# Side-chain requirements of a minibinder for quinol monooxygenase YgiN

The target was quinol monooxygenase YgiN from Actinomycetota.

Target sequence: MFVLMSIHHPHPEHRAALVDSMHRYGAAILGEAGLVSIRTLADEDSDRLVGLAIFDSREDYERLAPIARAAVADDPFDEWEQVPIDGLRLTEI

Starting binder sequence: GEEEFFEVLWEGDEEEVVEALEEHFEEEGLDVSEADTEYIARATLNLRKNLKEEGYSEEEFADMARRIVAGLAYYFIAKAEAAQ

Co-folded model of the target and the binder:
């Protein structure tokens, strides 16, 4: 199991645009073999948004992530984000 | 056909890619706006650039392009219907 987690701190005026971008990322690969689930989540206690994608394997992530990244490559994340996106690539222990 | 469509996506300039997508969506009966079609074209070109840099074949690109084109088209259609 391989998990991709992204933590976003959008400016309030750009929150909806960032949510739309995170949804397009998921839409590009939704239903593909090797993707277990993909969710856009909001932190209850802050303005943070979390993208959480679970893959069967690192190889599945490496195959599918380029497609999803291409779907959002032109989005101005540096204008939308208060700080750089914090990306975590996680393996089960 | 479908092979010619992906060949245009792999080799064409942005305008040719947009035109190919417009024809594709019309043939599939998908109501995708001009602005959304232009977005899908740029996403396809971003995918193409990365895959060419990494040495992928047109066949490998076509499989991935089919997914990004369909996924984004359905997303934009659903989003537009929800905004009504």
């Amino acid at each position: 199991m391989f998990v991709l987690m992204s933590i976003h701190h959008p400016h309030p005026e750009h929150r909806a645009a960032l949510v739309d971008s995170m949804h397009r990322y998921g839409a590009a690969i939704l239903g593909e073999a090797g993707l277990v689930s993909i969710r856009t989540l909001a932190d209850e206690d802050s303005d943070r948004l979390v993208g959480l994608a679970i893959f069967d394997s690192r190889e599945d992530y490496e195959r599918l992530a380029p497609i999803a990244r291409a779907a959002v490559a032109d989005d101005p994340f540096d204008e939308w984000e208060q700080v750089p996106i914090d990306g975590l690539r996680l393996t089960e222990i | 056909g479908e092979e010619e469509f992906f060949e245009v996506l792999w080799e064409g300039d942005e305008e040719e890619v947009v035109e190919a997508l417009e024809e594709h969506f019309e043939e599939e009966g998908l109501d995708v706006s001009e602005a959304d079609t232009e977005y899908i074209a740029r996403a396809t070109l971003n995918l193409r650039k990365n895959l060419k840099e990494e040495g992928y074949s047109e066949e490998e690109f076509a499989d991935m392009a089919r997914r990004i084109v369909a996924g984004l088209a359905y997303y934009f259609i659903a989003k537009a219907e929800a905004a009504q």

All structures and binding effects were computed rather than measured, and may be mistaken.

## 1. L72K

Following L72K, predicted binding was greatly reduced relative to the template, meaning the best design so far, here the starting binder. Leu72, in the binder's fourth helix, had rested against target Arg24 and Ala71, whereas the lysine variant had no reliable placement. A positive charge was probably ill suited to a nonpolar contact beside an arginine.

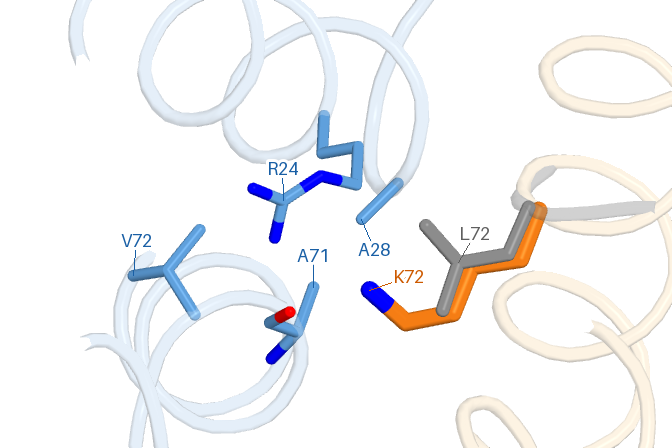
L72K laid onto the template's pose, with the old side chain gray, the new one orange and target Arg24, Ala28, Ala71 and Val72 blue. Only one of the repeated predictions is pictured each time, with dashes for its possible hydrogen bonds; the text goes by what most predictions agree on, which may be fewer bonds.

## 2. R67P

The interface with R67P was likely far worse than that of the template. Binder Arg67, in helix 4, had formed a salt bridge with Glu32 in a target loop, and no dependable complex emerged with proline. Because proline lacks the backbone hydrogen that helices use for bonding, it may have distorted helix 4 as well as removing the contact.

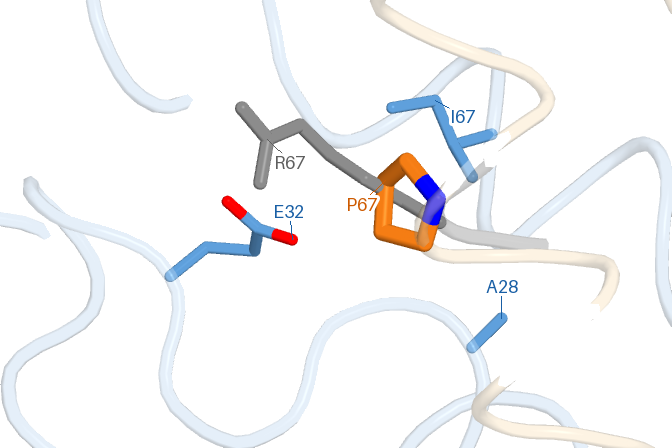
R67P laid onto the template's pose, near target Ala28, Glu32 and Ile67.

## 3. M64I

Relative to the template, M64I was likely very detrimental to binding. Met64 in binder helix 4 had lain against target Ile67, but the variant's position on the target was uncertain. Both side chains are hydrophobic, which suggested a problem of shape: isoleucine is shorter and branches next to the backbone.

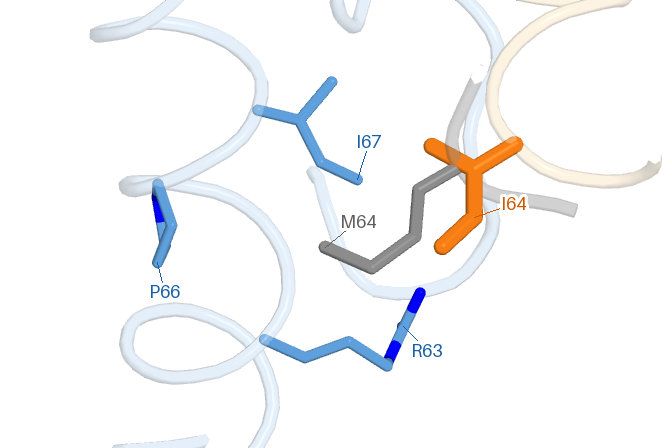
M64I beside target Arg63, Pro66 and Ile67.

## 4. L47Q

L47Q was likely a major setback. Leu47 in binder helix 3 had covered target Ala70, and with glutamine no clear binding arrangement was found. An alanine methyl group offers an amide no hydrogen bond, so the change plausibly gave up a hydrophobic contact without compensation.

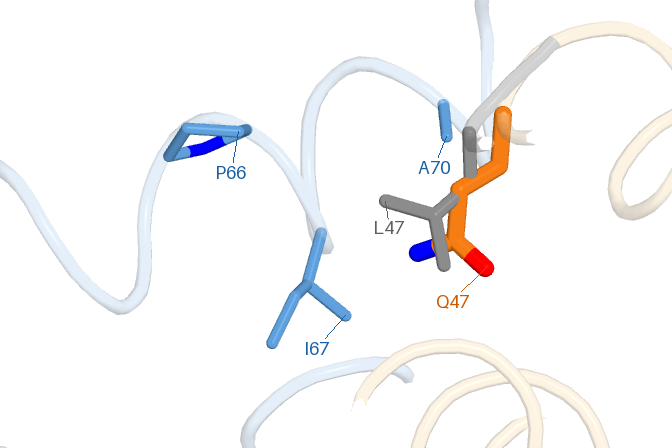
L47Q with target Pro66, Ile67 and Ala70.

## 5. G71L

Applied to the template, G71L was predicted to disfavor binding strongly. Gly71 in binder helix 4 had only grazed target Ala27, and the leucine variant could not be placed with confidence. The absence of a side chain may have been what allowed the binder and target helices to approach closely.

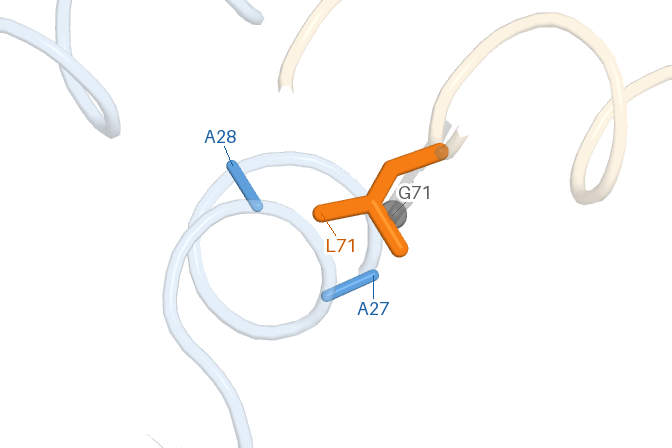
G71L near target Ala27 and Ala28.

## 6. Y75F

Following Y75F, modelled binding fell sharply. Tyr75 in binder helix 4 had contacted target Asp20, His23, Arg24 and Ala27, with a hydrogen bond to Asp20. Phenylalanine kept the other contacts but lost Asp20 altogether. Since the two residues differ only by a hydroxyl, that group's bond to the carboxylate appeared to be important.

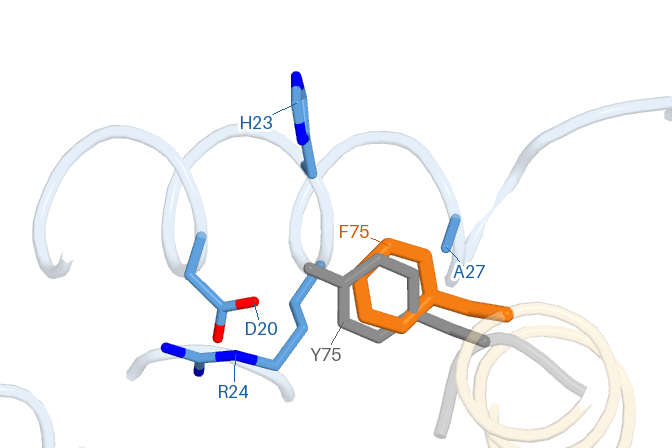
Y75F with target Asp20, His23, Arg24 and Ala27.

## 7. Y75R

With Y75R, the predicted interface was much poorer than the template's. The contacts of binder Tyr75 gave way to an uncertain binding mode. Arginine could in principle pair with target Asp20, but it lacks the aromatic ring and would bring positive charge near target Arg24. The position seemed to need both ring and hydroxyl.

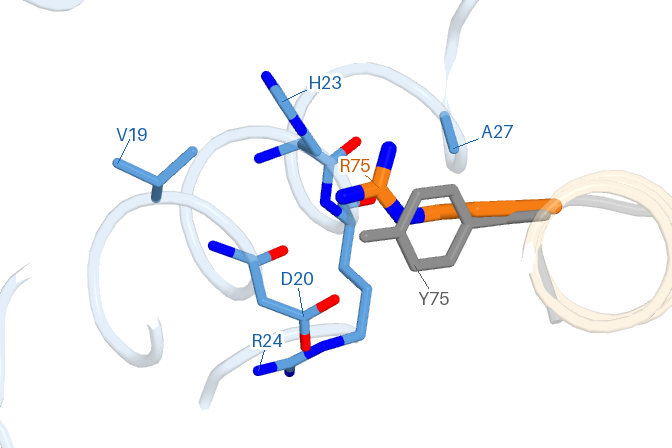
Y75R laid onto the template's pose, near target Asp20, His23, Arg24 and Ala27.

## 8. R67K

Compared with the template, R67K was likely beneficial for binding. Binder Lys67 still touched target Glu32, although without the arginine's salt bridge, and it also lay against target Ile67. The added nonpolar contact of its slender chain may have outweighed the lost ion pair. R67K was carried forward into the template.

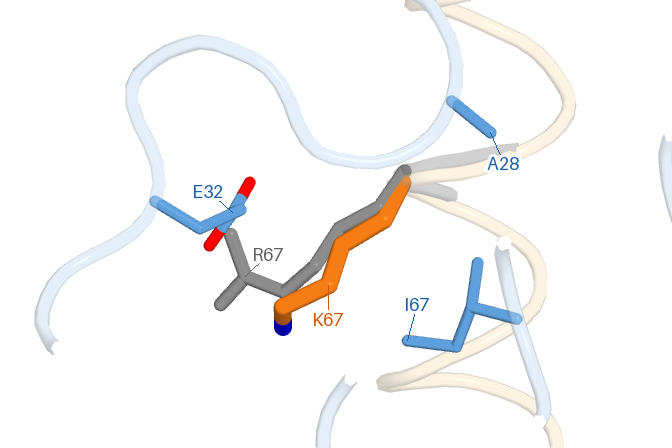
R67K with target Ala28, Glu32 and Ile67.

## 9. Y39F

Y39F was predicted to be a severe setback. Tyr39 in binder helix 3 had leaned on target Arg24 and hydrogen-bonded to both that residue and the backbone of target Ala71. Phenylalanine instead met target Arg63 and Ile67, while binder Arg42 lost its salt bridge to target Asp74. The different partners suggested that the binder had shifted without the hydroxyl to anchor it.

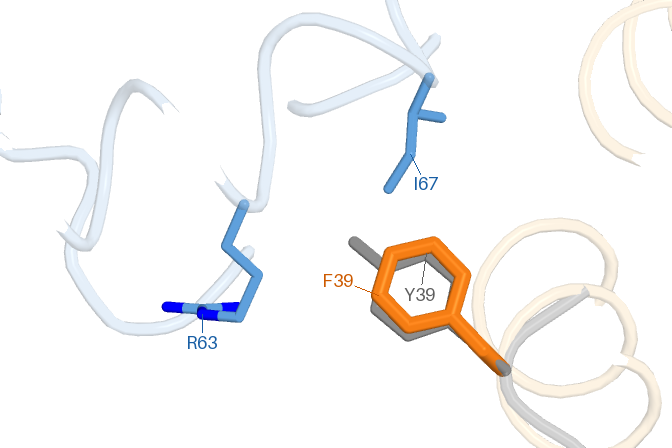
Y39F near target Arg63 and Ile67, with the old binder laid onto the new pose.

## 10. I68V

Introduced into the template, I68V strongly disfavored computed binding. Ile68 in binder helix 4 had spanned target Ile67, Ala70 and Ala71, of which valine reached only Ile67. The hydrogen bond from binder Asn46 to target Asp74 also disappeared. Being one carbon smaller, valine probably left this hydrophobic patch underfilled.

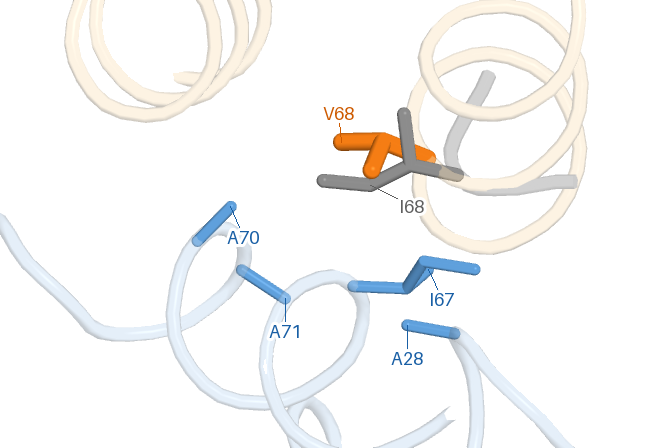
I68V among target Ala28, Ile67, Ala70 and Ala71.

## 11. Y74R

Following Y74R, predicted binding was enhanced. Tyr74 in binder helix 4 had made no consistent contact with the target, and arginine merely brushed target Ala27 and Leu30. Such light contacts did not explain the gain. Y74R joined R67K in the template.

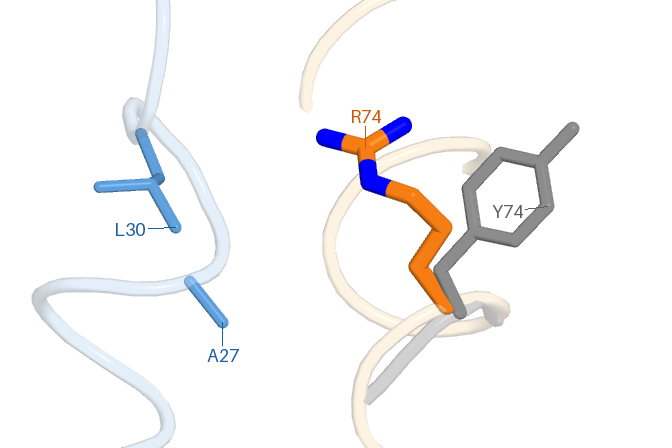
Y74R near target Ala27 and Leu30.

## 12. L72E

The interface with L72E was likely far inferior to the template's. Binder Leu72 had contacted target Arg24 and Ala71, but glutamate yielded no trustworthy complex, even though its charge complements arginine. With lysine also having fared badly, the position appeared to require nonpolar packing rather than a charge of either sign.

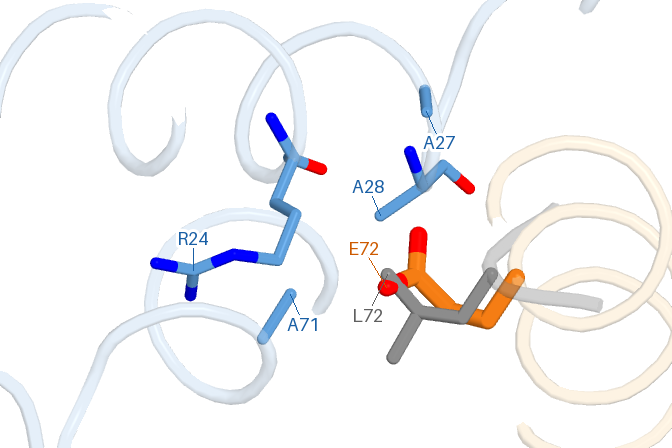
L72E laid onto the template's pose, near target Arg24, Ala27, Ala28 and Ala71.

## 13. G71S

Relative to the template, G71S was expected to be highly detrimental to binding. Binder Gly71 had skimmed target Ala27 and Ala28, whereas serine pressed against Ala28 and hydrogen-bonded to its backbone. Binder Arg42 gained contact with target Asp74, but binder Lys67 left target Ile67 and lay near the like charge of target Arg63. Even a small side chain seemed to disturb the fit at a cost that its new bond could not repay.

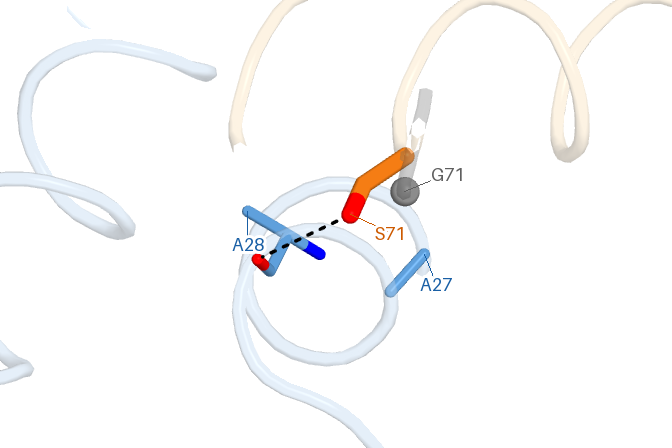
G71S beside target Ala27 and Ala28.

## 14. R42N

R42N was likely a wash. In this template, Arg42 in binder helix 3 made only marginal contact with target Asp74, and asparagine formed a hydrogen bond to the same residue. The two polar side chains apparently served about equally well, and the template kept Arg42.

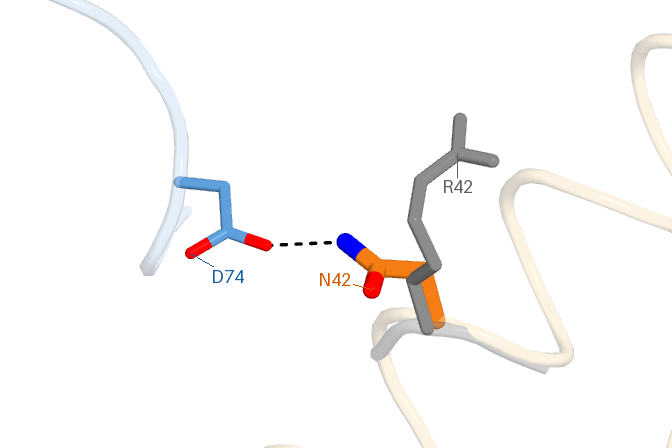
R42N with target Asp74.

## 15. F76W

Applied to the template, F76W was predicted to disfavor binding. Both rings at this position of binder helix 4 lay against target Arg24. With tryptophan, binder Tyr39 gained contact with target Asp74 and binder Ala43 with target Ala71, but binder Asn46 lost its hydrogen bond to Asp74. The larger ring may have nudged helix 3 out of its favored alignment.

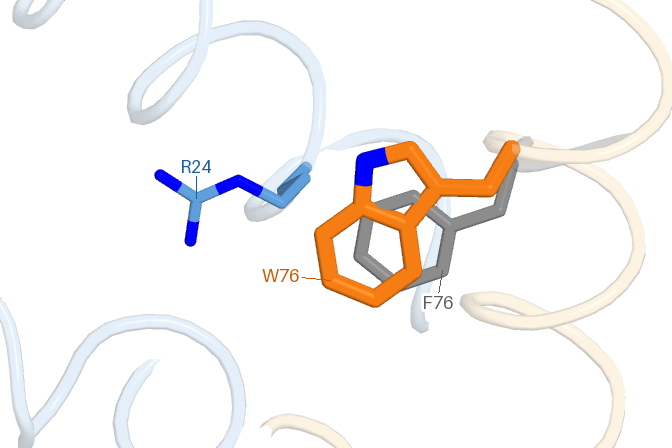
F76W beside target Arg24.

## 16. I68L

Following I68L, modelled binding improved. Binder Leu68 retained the isoleucine's contacts with target Ile67, Ala70 and Ala71, and binder Met64 now also reached target Pro66. Unlike valine, leucine preserves the volume of isoleucine, and its more distant branch point may have let the helices settle together better. I68L was carried forward.

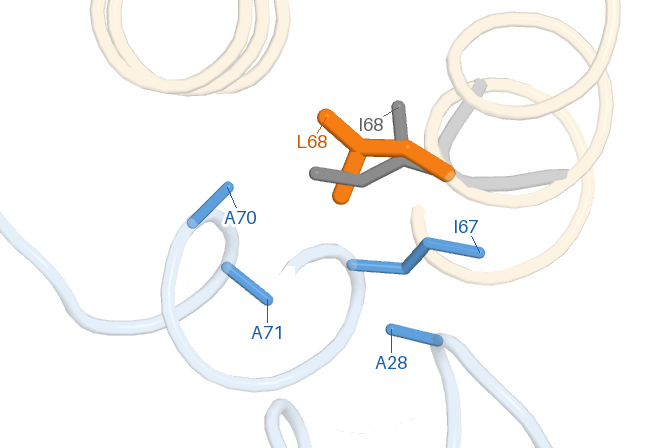
I68L among target Ala28, Ile67, Ala70 and Ala71.

## 17. L47I

The interface with L47I was likely worse than that of the template. Binder Ile47 kept the leucine's contact with target Ala70 and added target Ile67, yet the hydrogen bond between binder Asn46 and target Asp74 was lost. Branching close to the backbone may have displaced the neighboring asparagine.

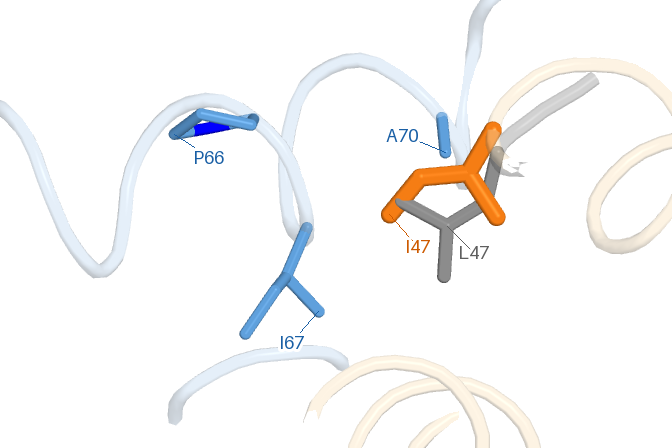
L47I with target Pro66, Ile67 and Ala70.

## 18. A43V

Compared with the template, A43V was likely detrimental to binding. Ala43 in binder helix 3 had lightly touched target Ala70 and Ala71, and valine added only a glancing contact with target Asp74. Meanwhile, binder Tyr39 lost a hydrogen bond to target Asp75, and binder Asn46 and Leu68 parted from target Ala73 and Ile67, respectively. The extra bulk may have acted as a wedge.

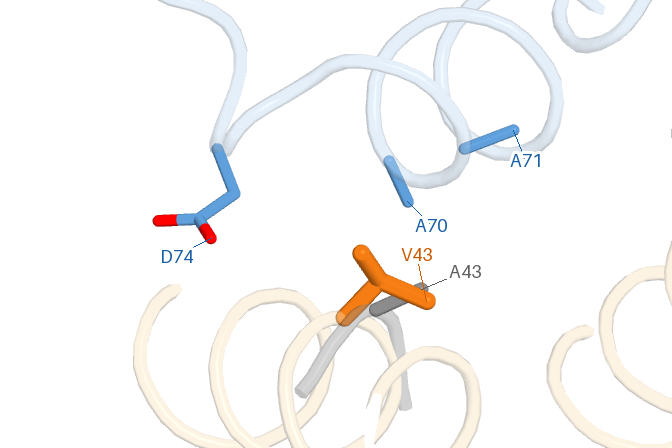
A43V near target Ala70, Ala71 and Asp74.

## 19. L47P

L47P was likely a large setback. Where binder Leu47 had sat against target Ala70, proline scarcely reached it, and binder Asn46 no longer hydrogen-bonded to target Asp74. Reduced hydrophobic contact and distortion of helix 3 may both have contributed.

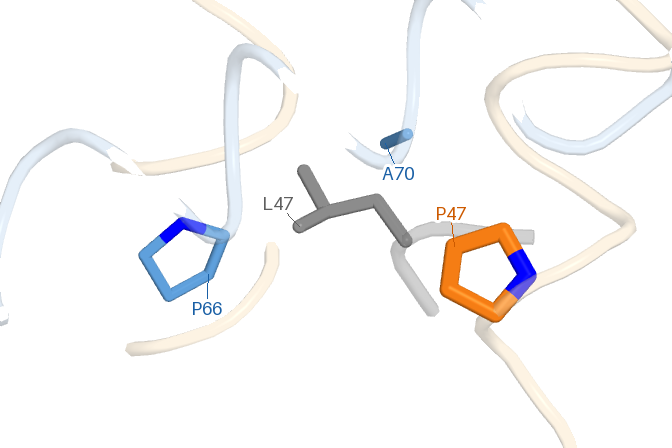
L47P with target Pro66 and Ala70.

## The best design and what the target favored

The best design combined R67K, Y74R and I68L. It was predicted to be far better than the starting binder, and its interface was modelled with confidence.

Final binder sequence: GEEEFFEVLWEGDEEEVVEALEEHFEEEGLDVSEADTEYIARATLNLRKNLKEEGYSEEEFADMARKLVAGLARYFIAKAEAAQ

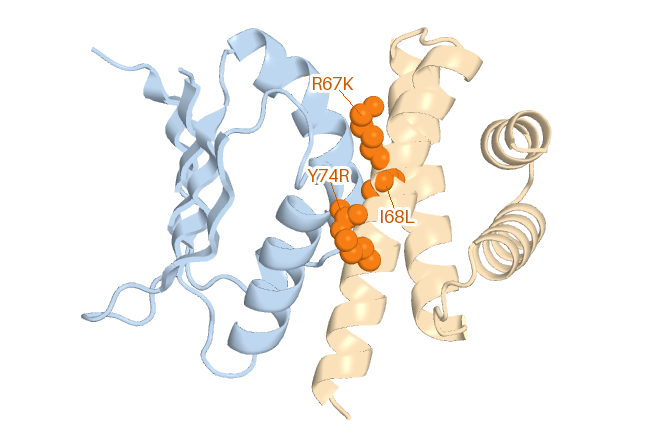
The final complex, with the target pale blue, the binder pale orange and the side chains changed by R67K, I68L and Y74R as orange spheres.

The predictions favored a closely fitted hydrophobic center on binder helices 3 and 4. Binder Leu47, Met64, Leu68 and Leu72 together covered target Pro66, Ile67, Ala70 and Ala71, while binder Leu72 and Phe76 lay against target Arg24. Shape appeared to matter, since leucine outperformed isoleucine at binder positions 47 and 68, as methionine did at 64. Binder positions 43 and 71 were best left as alanine and glycine.

Around this center, the models favored specific polar anchors. Binder Tyr75 bonded to target Asp20, and binder Tyr39 to target Arg24, Asp75 and the Ala71 backbone, and neither position tolerated phenylalanine. The bond from binder Asn46 to target Asp74 was missing in several poorer variants, although neither this asparagine nor binder Lys79, which paired with target Asp20, was changed directly. Elsewhere on the binder, lysine was preferred at 67 and arginine at 74, while 42 accepted arginine or asparagine.

Within the binder, the predictions argued against proline in the contacting helices, charge at 72, glutamine at 47, a smaller residue at 68 and added bulk at 43, 71 or 76. They also disfavored changes that gained a new contact while giving up an established hydrogen bond.